# Fitting a nanobody to a RelE/ParE family toxin

A protein surface that mixes greasy and polar groups poses a double problem: a binder must cover the hydrocarbon without stranding groups that would otherwise hydrogen-bond to water. The target here, a type II toxin-antitoxin system RelE/ParE family toxin from Candidatus Aeolococcaceae, presented such a surface, with aromatic and aliphatic side chains lying among glutamates, threonines and an asparagine.

Target sequence: MRLLWSERALVDLGRAAEWSISQAEAVVNAMTWMAETGFSLGRHVAGAEDLYWPAPPLGVFYRVESETMHVLRVIDVRRRREPW

Starting nanobody sequence: EVQLVESGGGLVQPGGSLRLSCAASGFTVSNANIAWFRQAPGKEREGVSGIYRPDDSIYYADSVKGRFTISSDNAKNTVYLQMNSLRPEDTAVYYCARQRLRSFSENLRSEIFYWGKGTLVTVSS

Predicted starting complex, target first:
């Protein structure tokens, strides 16, 4: 399965790496595992096609379409909503 | 050098059982993400079962759930796939593979898995 990172997810990943390179690496390695094996670690978000995989203190939103896994966001779960 | 050697393949009748072994060297199986894959003639390679070590989660393809069991023997540095209730559609070359974990500074196009050479399983009357 092909693995693609959205521009937003790459920014999220870079922000995570600023405070913890090892946490960012764990996310990259988990998504790579899922894409290659076809075993999704995440669960469906209620009422959506999006999947969520918890990797505390991070969380990953992704979607699987046409043999492609799209990473949408890598969020810091210590923040429950983003300030605008 | 990372090496994986599969064994235990062979010819078995439908409904039979086989146990595949993956002997590892150059790394410790208890610290590695390891999966079994298979490739049937004319088909793409597919994931069969895997162990995801950060939380020790075990996964199976839907087509093998309830029939196959993945396990490991850390003292022997070996991963197993117990295959029960075998069907003709399970006929394939079975591969053991270990995920190579990337550092953040590495090129993301680097090789993802170390692969064994495979062991043939044939399920036929």
């Amino acid at each position: 399965m092909r693995l693609l990172w959205s521009e937003r997810a790459l920014v999220d990943l870079g922000r995570a790496a600023e405070w913890s390179i090892s946490q960012a690496e764990a996310v990259v390695n988990a998504m790579t595992w899922m894409a290659e094996t076809g075993f999704s670690l995440g669960r469906h978000v209620a009422g959506a096609e999006d999947l969520y995989w918890p990797a505390p203190p991070l969380g990953v939103f992704y979607r699987v379409e046409s043999e492609t896994m799209h990473v949408l966001r890598v969020i810091d779960v210590r923040r429950r909503r983003e300030p605008w | 050098e990372v090496q994986l050697v599969e064994s235990g393949g062979g010819l078995v009748q439908p409904g039979g059982s086989l146990r595949l072994s993956c002997a590892a060297s150059g790394f410790t199986v208890s610290n590695a993400n390891i999966a079994w894959f298979r490739q049937a003639p004319g088909k793409e390679r597919e994931g069969v079962s895997g162990i995801y070590r950060p939380d020790d989660s075990i996964y199976y393809a839907d087509s093998v759930k309830g029939r196959f069991t993945i396990s490991s023997d850390n003292a022997k540095n070996t991963v197993y796939l117990q295959m029960n209730s075998l069907r003709p559609e399970d006929t394939a070359v079975y591969y053991c593979a270990r995920q190579r974990l990337r550092s953040f500074s590495e090129n993301l196009r680097s090789e993802i898995f170390y692969w064994g050479k495979g062991t043939l399983v044939t399920v036929s009357s």

Residues are numbered sequentially along each chain, not by an antibody scheme. All structures and effects of mutation were computed, not measured.

At the start, the binder's Asn33, Ala35, Tyr52, Gln99 and Phe113 surrounded the target's Trp33, while its CDR3 loop ran along a target helix past Glu25 and Asn29. Each trial mutated the best design so far, called the working design, and was compared with it.

## Trial 1: A35P/F113S

The model predicted that A35P/F113S greatly weakened the interface, and the pair was discarded. Ala35 in CDR1 and Phe113 in CDR3 had both packed against the target's Trp33, with Phe113 also touching Glu36. The variant had no reliable bound arrangement. Proline removes a backbone hydrogen-bond donor and serine gives up an aromatic ring, so either could have been responsible.

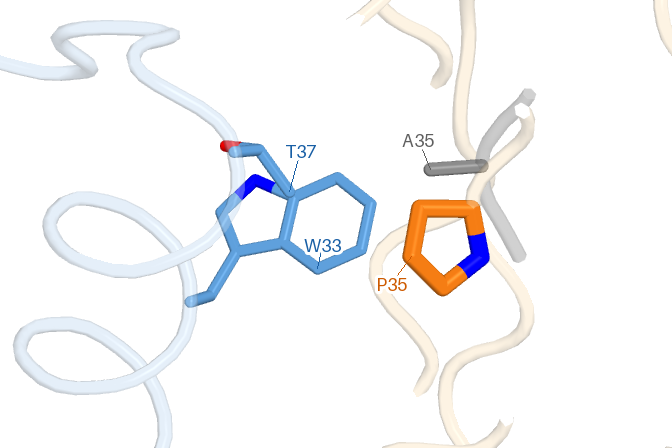
A35P beside the target's Trp33 and Thr37, with the old side chain gray, the new one orange and target residues blue. In every panel, a dashed line is a polar contact in that particular model; the discussion ignores those that don't recur across predictions.

## Trial 2: R100K/L108M

For R100K/L108M, predicted binding was about the same, so the working design stood. Both mutations lay in CDR3 and conserved side-chain character. Lysine, like arginine, only grazed the target's Asn29, and neither leucine nor methionine at 108 made a lasting contact.

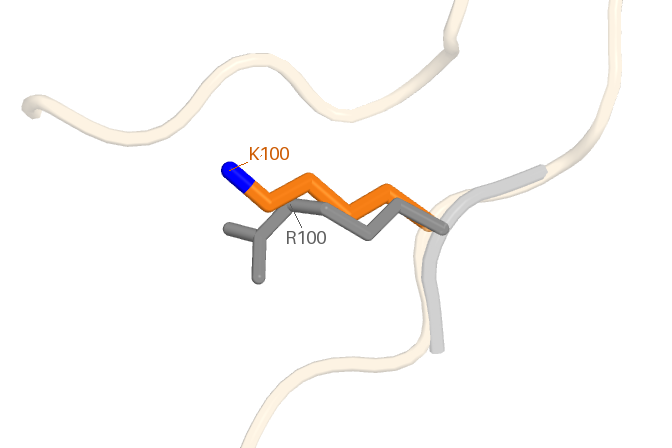
R100K, with no target residue near enough to be drawn.

## Trial 3: I34A/I51T

With I34A/I51T, the binder appeared in the model to bind less tightly, and neither mutation was kept. Ile34 in CDR1 and Ile51 in CDR2 had only brushed the target's Trp33, yet the variant could not be docked with confidence. These positions usually face a nanobody's core, so shrinking them may have unsettled the neighboring contact residues.

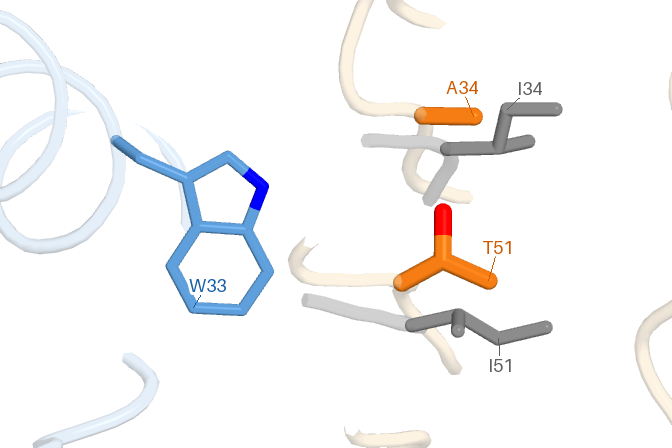
I51T and I34A near the target's Trp33.

## Trial 4: D55L/R102L

Grafting on D55L/R102L improved the predicted grip, and this variant became the working design. Position 55 in CDR2 had no persistent contact before or after. In CDR3, Leu102 preserved the backbone hydrogen bond that Arg102 had made to the target's Asn29. Elsewhere, the binder's Gln99 gained a hydrogen bond to Thr32, while its Phe104 lost contact with Ala17. Leucine may suit the surface near the target's Val28 better than a charged group, but the gain could not be assigned to either mutation.

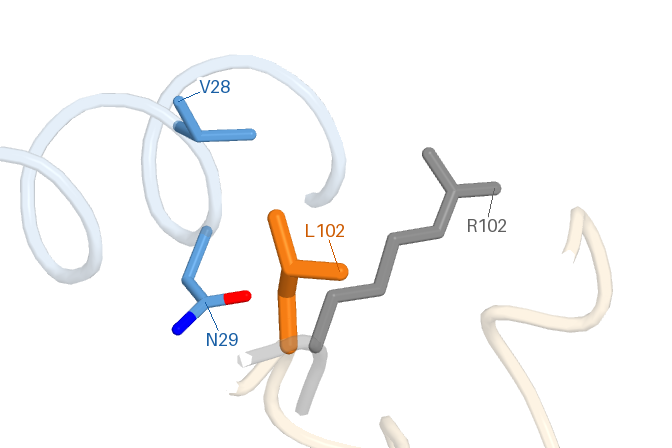
R102L beside the target's Val28 and Asn29.

## Trial 5: N31T

The model indicated that N31T left the strength of the interface intact, and it was not adopted. Neither small polar residue at this CDR1 position engaged the target. The hydrogen bond from the binder's Gln99 to the target's Thr32 disappeared, suggesting that it contributed little.

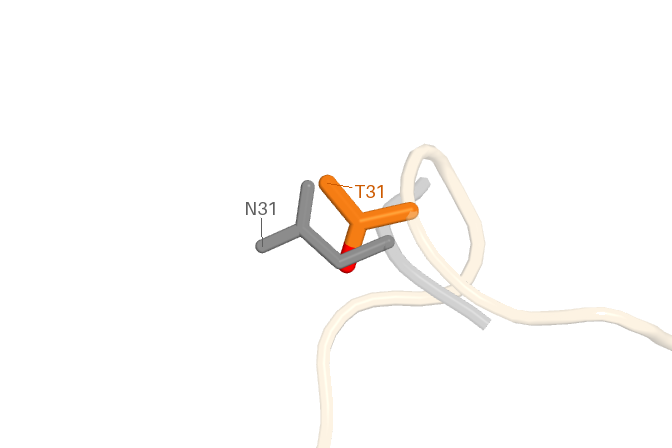
N31T, with no target residue within drawing range.

## Trial 6: Q99V

For Q99V, predicted binding was far looser, and glutamine was retained. Gln99 in CDR3 had hydrogen-bonded to the target's Asn29 backbone and to Thr32 while packing against Trp33. Valine is shorter and has no side-chain donor or acceptor, which probably explains why no credible complex emerged.

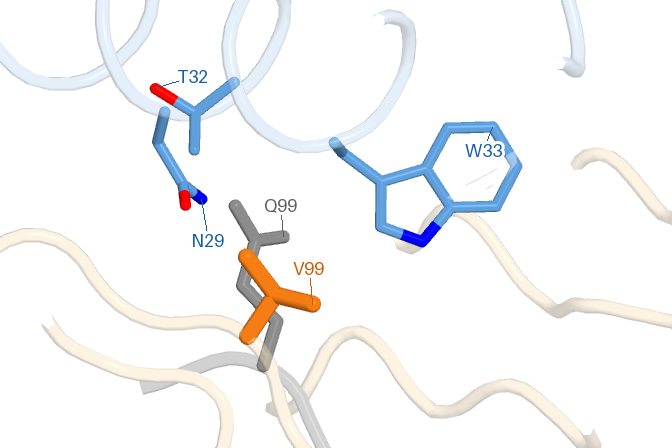
Q99V beside the target's Asn29, Thr32 and Trp33.

## Trial 7: S103Y

With S103Y, the binder was expected to bind about as tightly, so serine stayed. Ser103 in CDR3 had scarcely reached the target's Glu25, whereas tyrosine packed against it. The added contact brought no evident benefit, perhaps because covering a charged residue buries little hydrophobic surface.

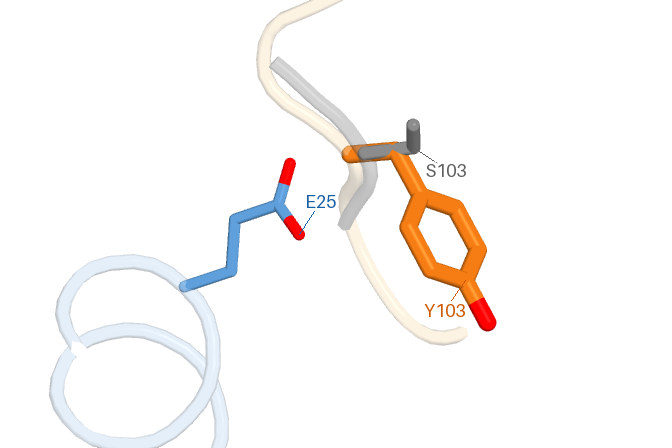
S103Y beside the target's Glu25.

## Trial 8: I34T/L101V

Introducing I34T/L101V loosened the modelled grip, and the pair was dropped. Threonine at 34 skimmed the target's Trp33 just as isoleucine had. In CDR3, Leu101 had packed against the target's Asn29, which the shorter valine hardly reached. That lost packing could explain the result, but so could a more polar residue in the binder's core.

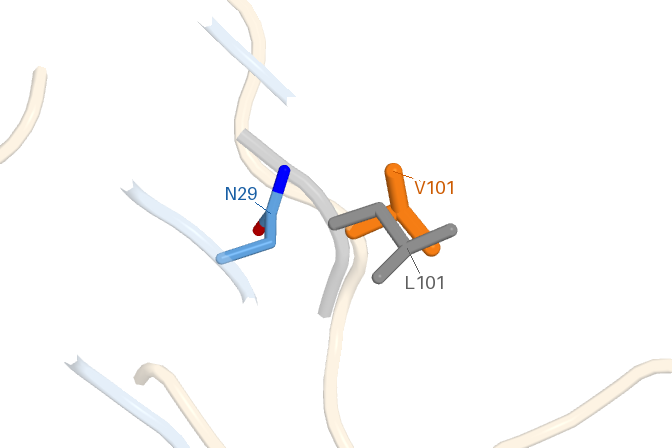
L101V beside the target's Asn29.

## Trial 9: Y52T/F113V

According to the model, Y52T/F113V severely weakened the interface, and it was set aside. Tyr52 in CDR2 had covered the target's Ala30, Trp33 and Leu41, and Phe113 had lain against Trp33 and Glu36. With both rings replaced by small branched side chains, no dependable placement was found. Loss of packing around the tryptophan was a likely cause, though the two effects were not separated.

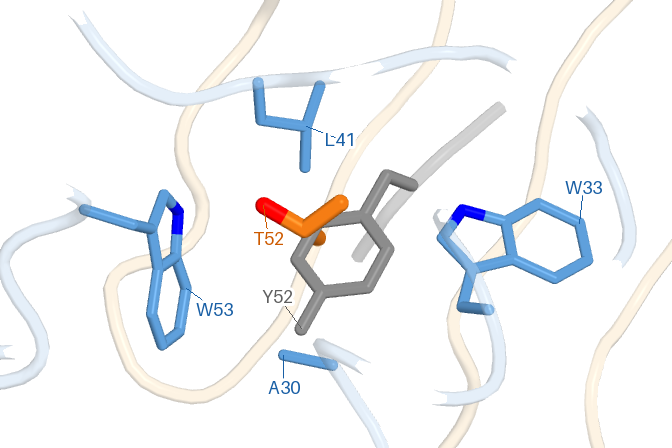
Y52T among the target's Ala30, Trp33, Leu41 and Trp53.

## Trial 10: L102D

For L102D, computed binding was looser, so leucine remained. The backbone hydrogen bond from position 102 to the target's Asn29 was lost, as was packing between the binder's Phe104 and the target's Ile21. Arginine and leucine had both supported that bond. Aspartate's short, charged side chain may have been poorly accommodated near the target's Val28, shifting the loop.

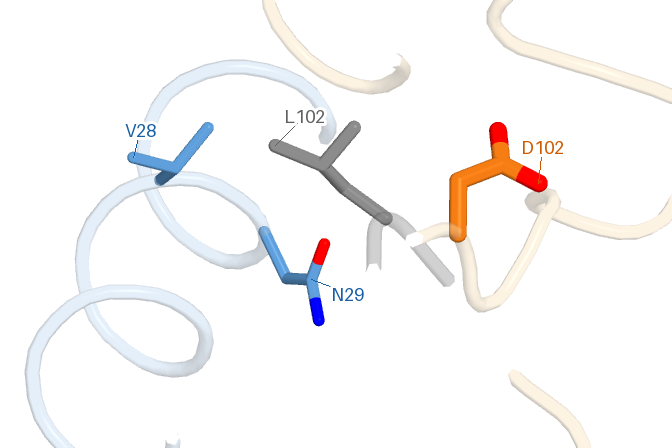
L102D beside the target's Val28 and Asn29.

## Trial 11: Y59N

With Y59N, the binder was predicted to bind more tightly, and the mutation entered the working design. Tyr59 in CDR2 had packed against the target's Phe39 and Leu41, while asparagine kept only the Phe39 contact. Meanwhile, the binder's Tyr52 gained packing against the target's Trp53. Removing one bulky ring may have let the other settle more favorably.

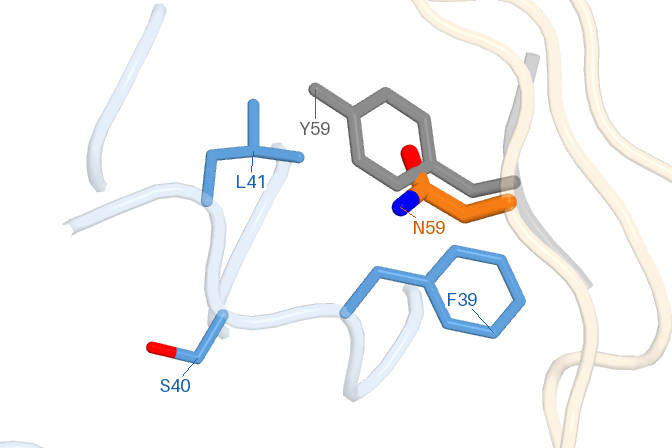
Y59N beside the target's Phe39, Ser40 and Leu41.

## Trial 12: F104L/I112A

Adding F104L/I112A tightened the computed grip, and both CDR3 mutations were carried forward. Phe104 had packed against the target's Ile21, Ala24, Glu25 and Val28. Leucine retained only the Glu25 packing and the backbone hydrogen bond to that residue. Ile112, which by then rested on the target's Glu36, became an alanine that just grazed Thr32.

The binder's Leu108, however, now packed against the target's Val28. Smaller side chains may have allowed the loop to reseat itself, although neither mutation was tested alone.

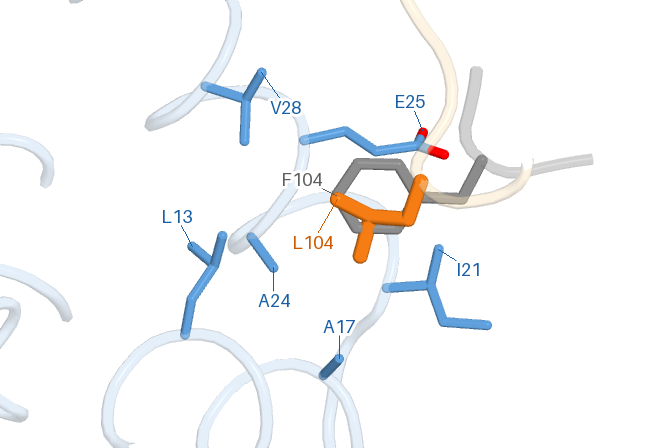
F104L near the target's Leu13, Ala17, Ile21, Ala24, Glu25 and Val28.

## Trial 13: N33R/A35L

The model predicted a much weaker interface for N33R/A35L, which was not kept. The binder's Asn33 and Ala35 had both fitted against the target's Trp33, and the variant yielded no trustworthy pose. Larger side chains probably crowded the tryptophan, though arginine also introduced a charge.

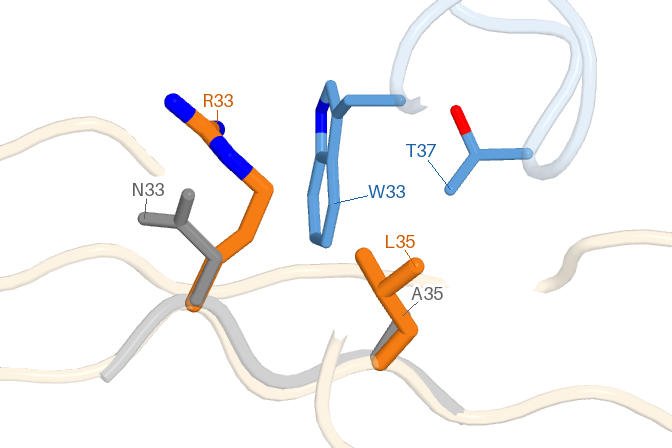
N33R and A35L, laid onto the earlier design's pose, beside the target's Trp33 and Thr37.

## Trial 14: N31T/E106D

For N31T/E106D, predicted binding resembled that of the working design, which stayed in place. Neither position 31 nor position 106 in CDR3 held a contact with the target before or after. The binder's Leu104 picked up packing against the target's Ala24, with no apparent benefit.

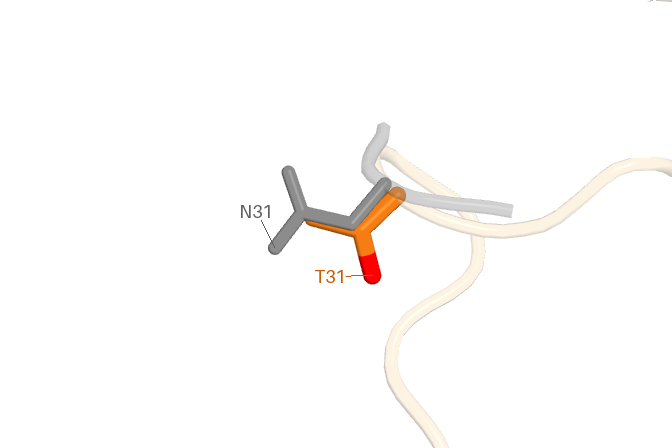
N31T, too far from the target for any of its residues to be drawn.

## Trial 15: Q99M

With Q99M, the binder appeared in the model to bind far less tightly, and the mutation was rejected. Methionine packed against the target's Trp33 and Glu36 but could not reproduce glutamine's hydrogen bond to the Asn29 backbone.

The surrounding interface rearranged. The binder's Tyr52 and Asn59 formed hydrogen bonds to the target's Ala30 backbone and Trp33, respectively, and its Arg100 packed against Glu36. At the same time, Tyr52, Leu108 and Phe113 lost their packing against the target's Trp53, Val28 and Trp33, respectively. Since both valine and the longer methionine fared badly, the polar amide, and not merely reach, seemed to matter at 99.

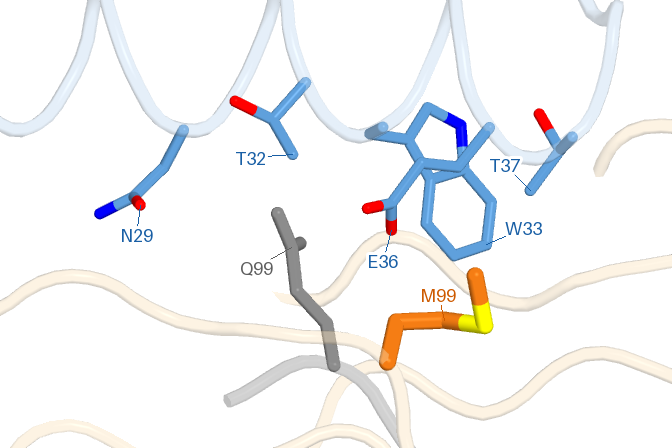
Q99M among the target's Asn29, Thr32, Trp33, Glu36 and Thr37.

## Trial 16: N31T/E111P

Grafting on N31T/E111P left the predicted grip essentially unchanged, and neither mutation was adopted. Position 31 again made no stable contact, nor did glutamate or proline at 111. This part of CDR3 apparently tolerated both a lost charge and a more constrained backbone.

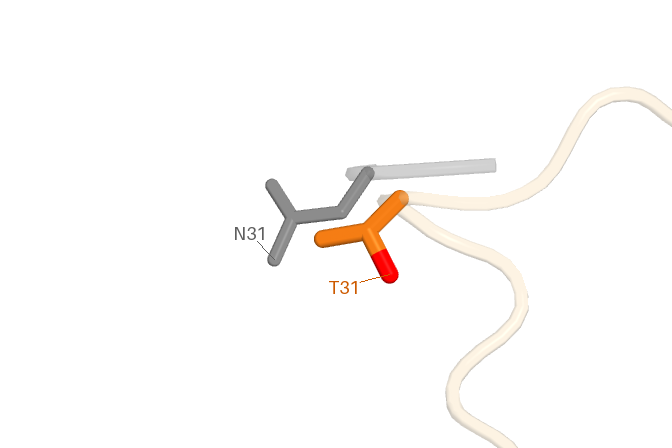
N31T, with no target residue close enough to appear.

## Trial 17: N31T

The model found the interface about as strong with N31T alone, so asparagine stayed. As before, neither side chain engaged the target, consistent with a position outside the binding surface.

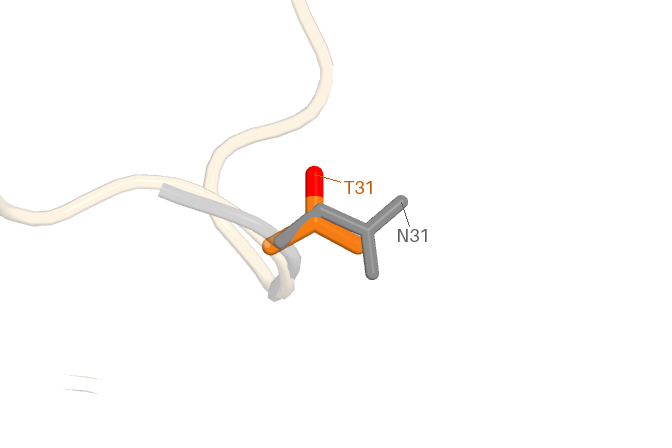
N31T, shown without target residues because none lies close enough.

## Trial 18: L102H/S103H

For L102H/S103H, modelled binding was looser, and the working design was retained. His102 kept the backbone hydrogen bond to the target's Asn29 and added packing against Val28. His103, like serine, made only glancing contact with Glu25. The contacts did not explain the decline, and neither histidine could be singled out.

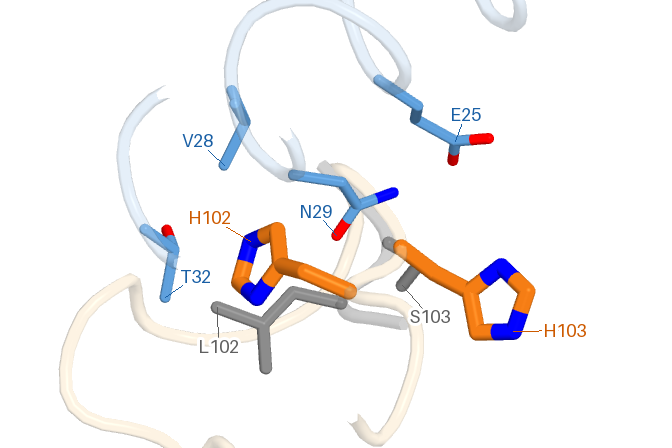
L102H and S103H near the target's Glu25, Val28, Asn29 and Thr32.

## What the target wants from a binder

The best design was the one from trial 12, carrying D55L/Y59N/R102L/F104L/I112A. It was predicted to bind far better than the starting nanobody, with a confidently modelled interface.

Final nanobody sequence: EVQLVESGGGLVQPGGSLRLSCAASGFTVSNANIAWFRQAPGKEREGVSGIYRPLDSINYADSVKGRFTISSDNAKNTVYLQMNSLRPEDTAVYYCARQRLLSLSENLRSEAFYWGKGTLVTVSS

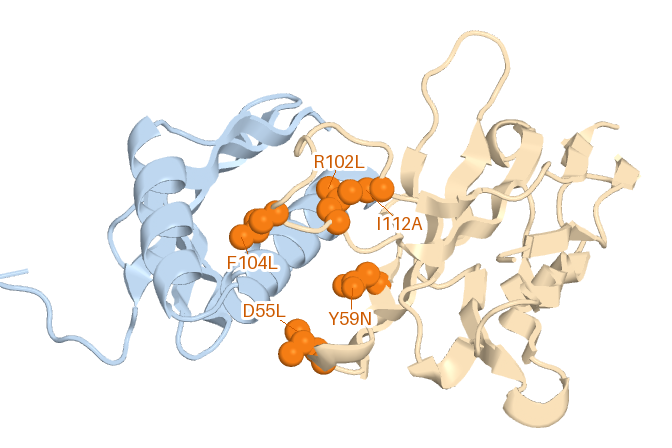
The final complex, with the target pale blue, the binder pale orange and side chains that differ from the start shown as orange spheres.

The predictions favored a close-fitting enclosure for the target's Trp33, with compact binder residues at 33 and 35, aromatic rings at 52 and 113, and glutamine at 99 to hydrogen-bond to the target's Asn29 backbone. Of these positions, only 99 was tested alone. Beside them, the binder's framework residue Phe37, never mutated, packed against the target's Glu36 and Thr37.

Along the target helix, the predictions favored leucines at binder positions 101, 102 and 104. The first packed against Asn29, and the other two used their backbones to hydrogen-bond to Asn29 and Glu25. The binder's Leu108 covered the target's Trp5 and Val28. Less bulk was preferred at 59 and, as a pair, at 104 and 112. Binder positions 31, 100, 106 and 111 tolerated the substitutions tried, while its Arg109 remained near the target's Arg2, an untested possible repulsion.

The predictions argued against nonpolar replacements for the binder's Gln99, aspartate at 102, shrinking the presumed core isoleucines, and either crowding the target's Trp33 or stripping away the rings around it. Extra contacts alone did not ensure tighter predicted binding.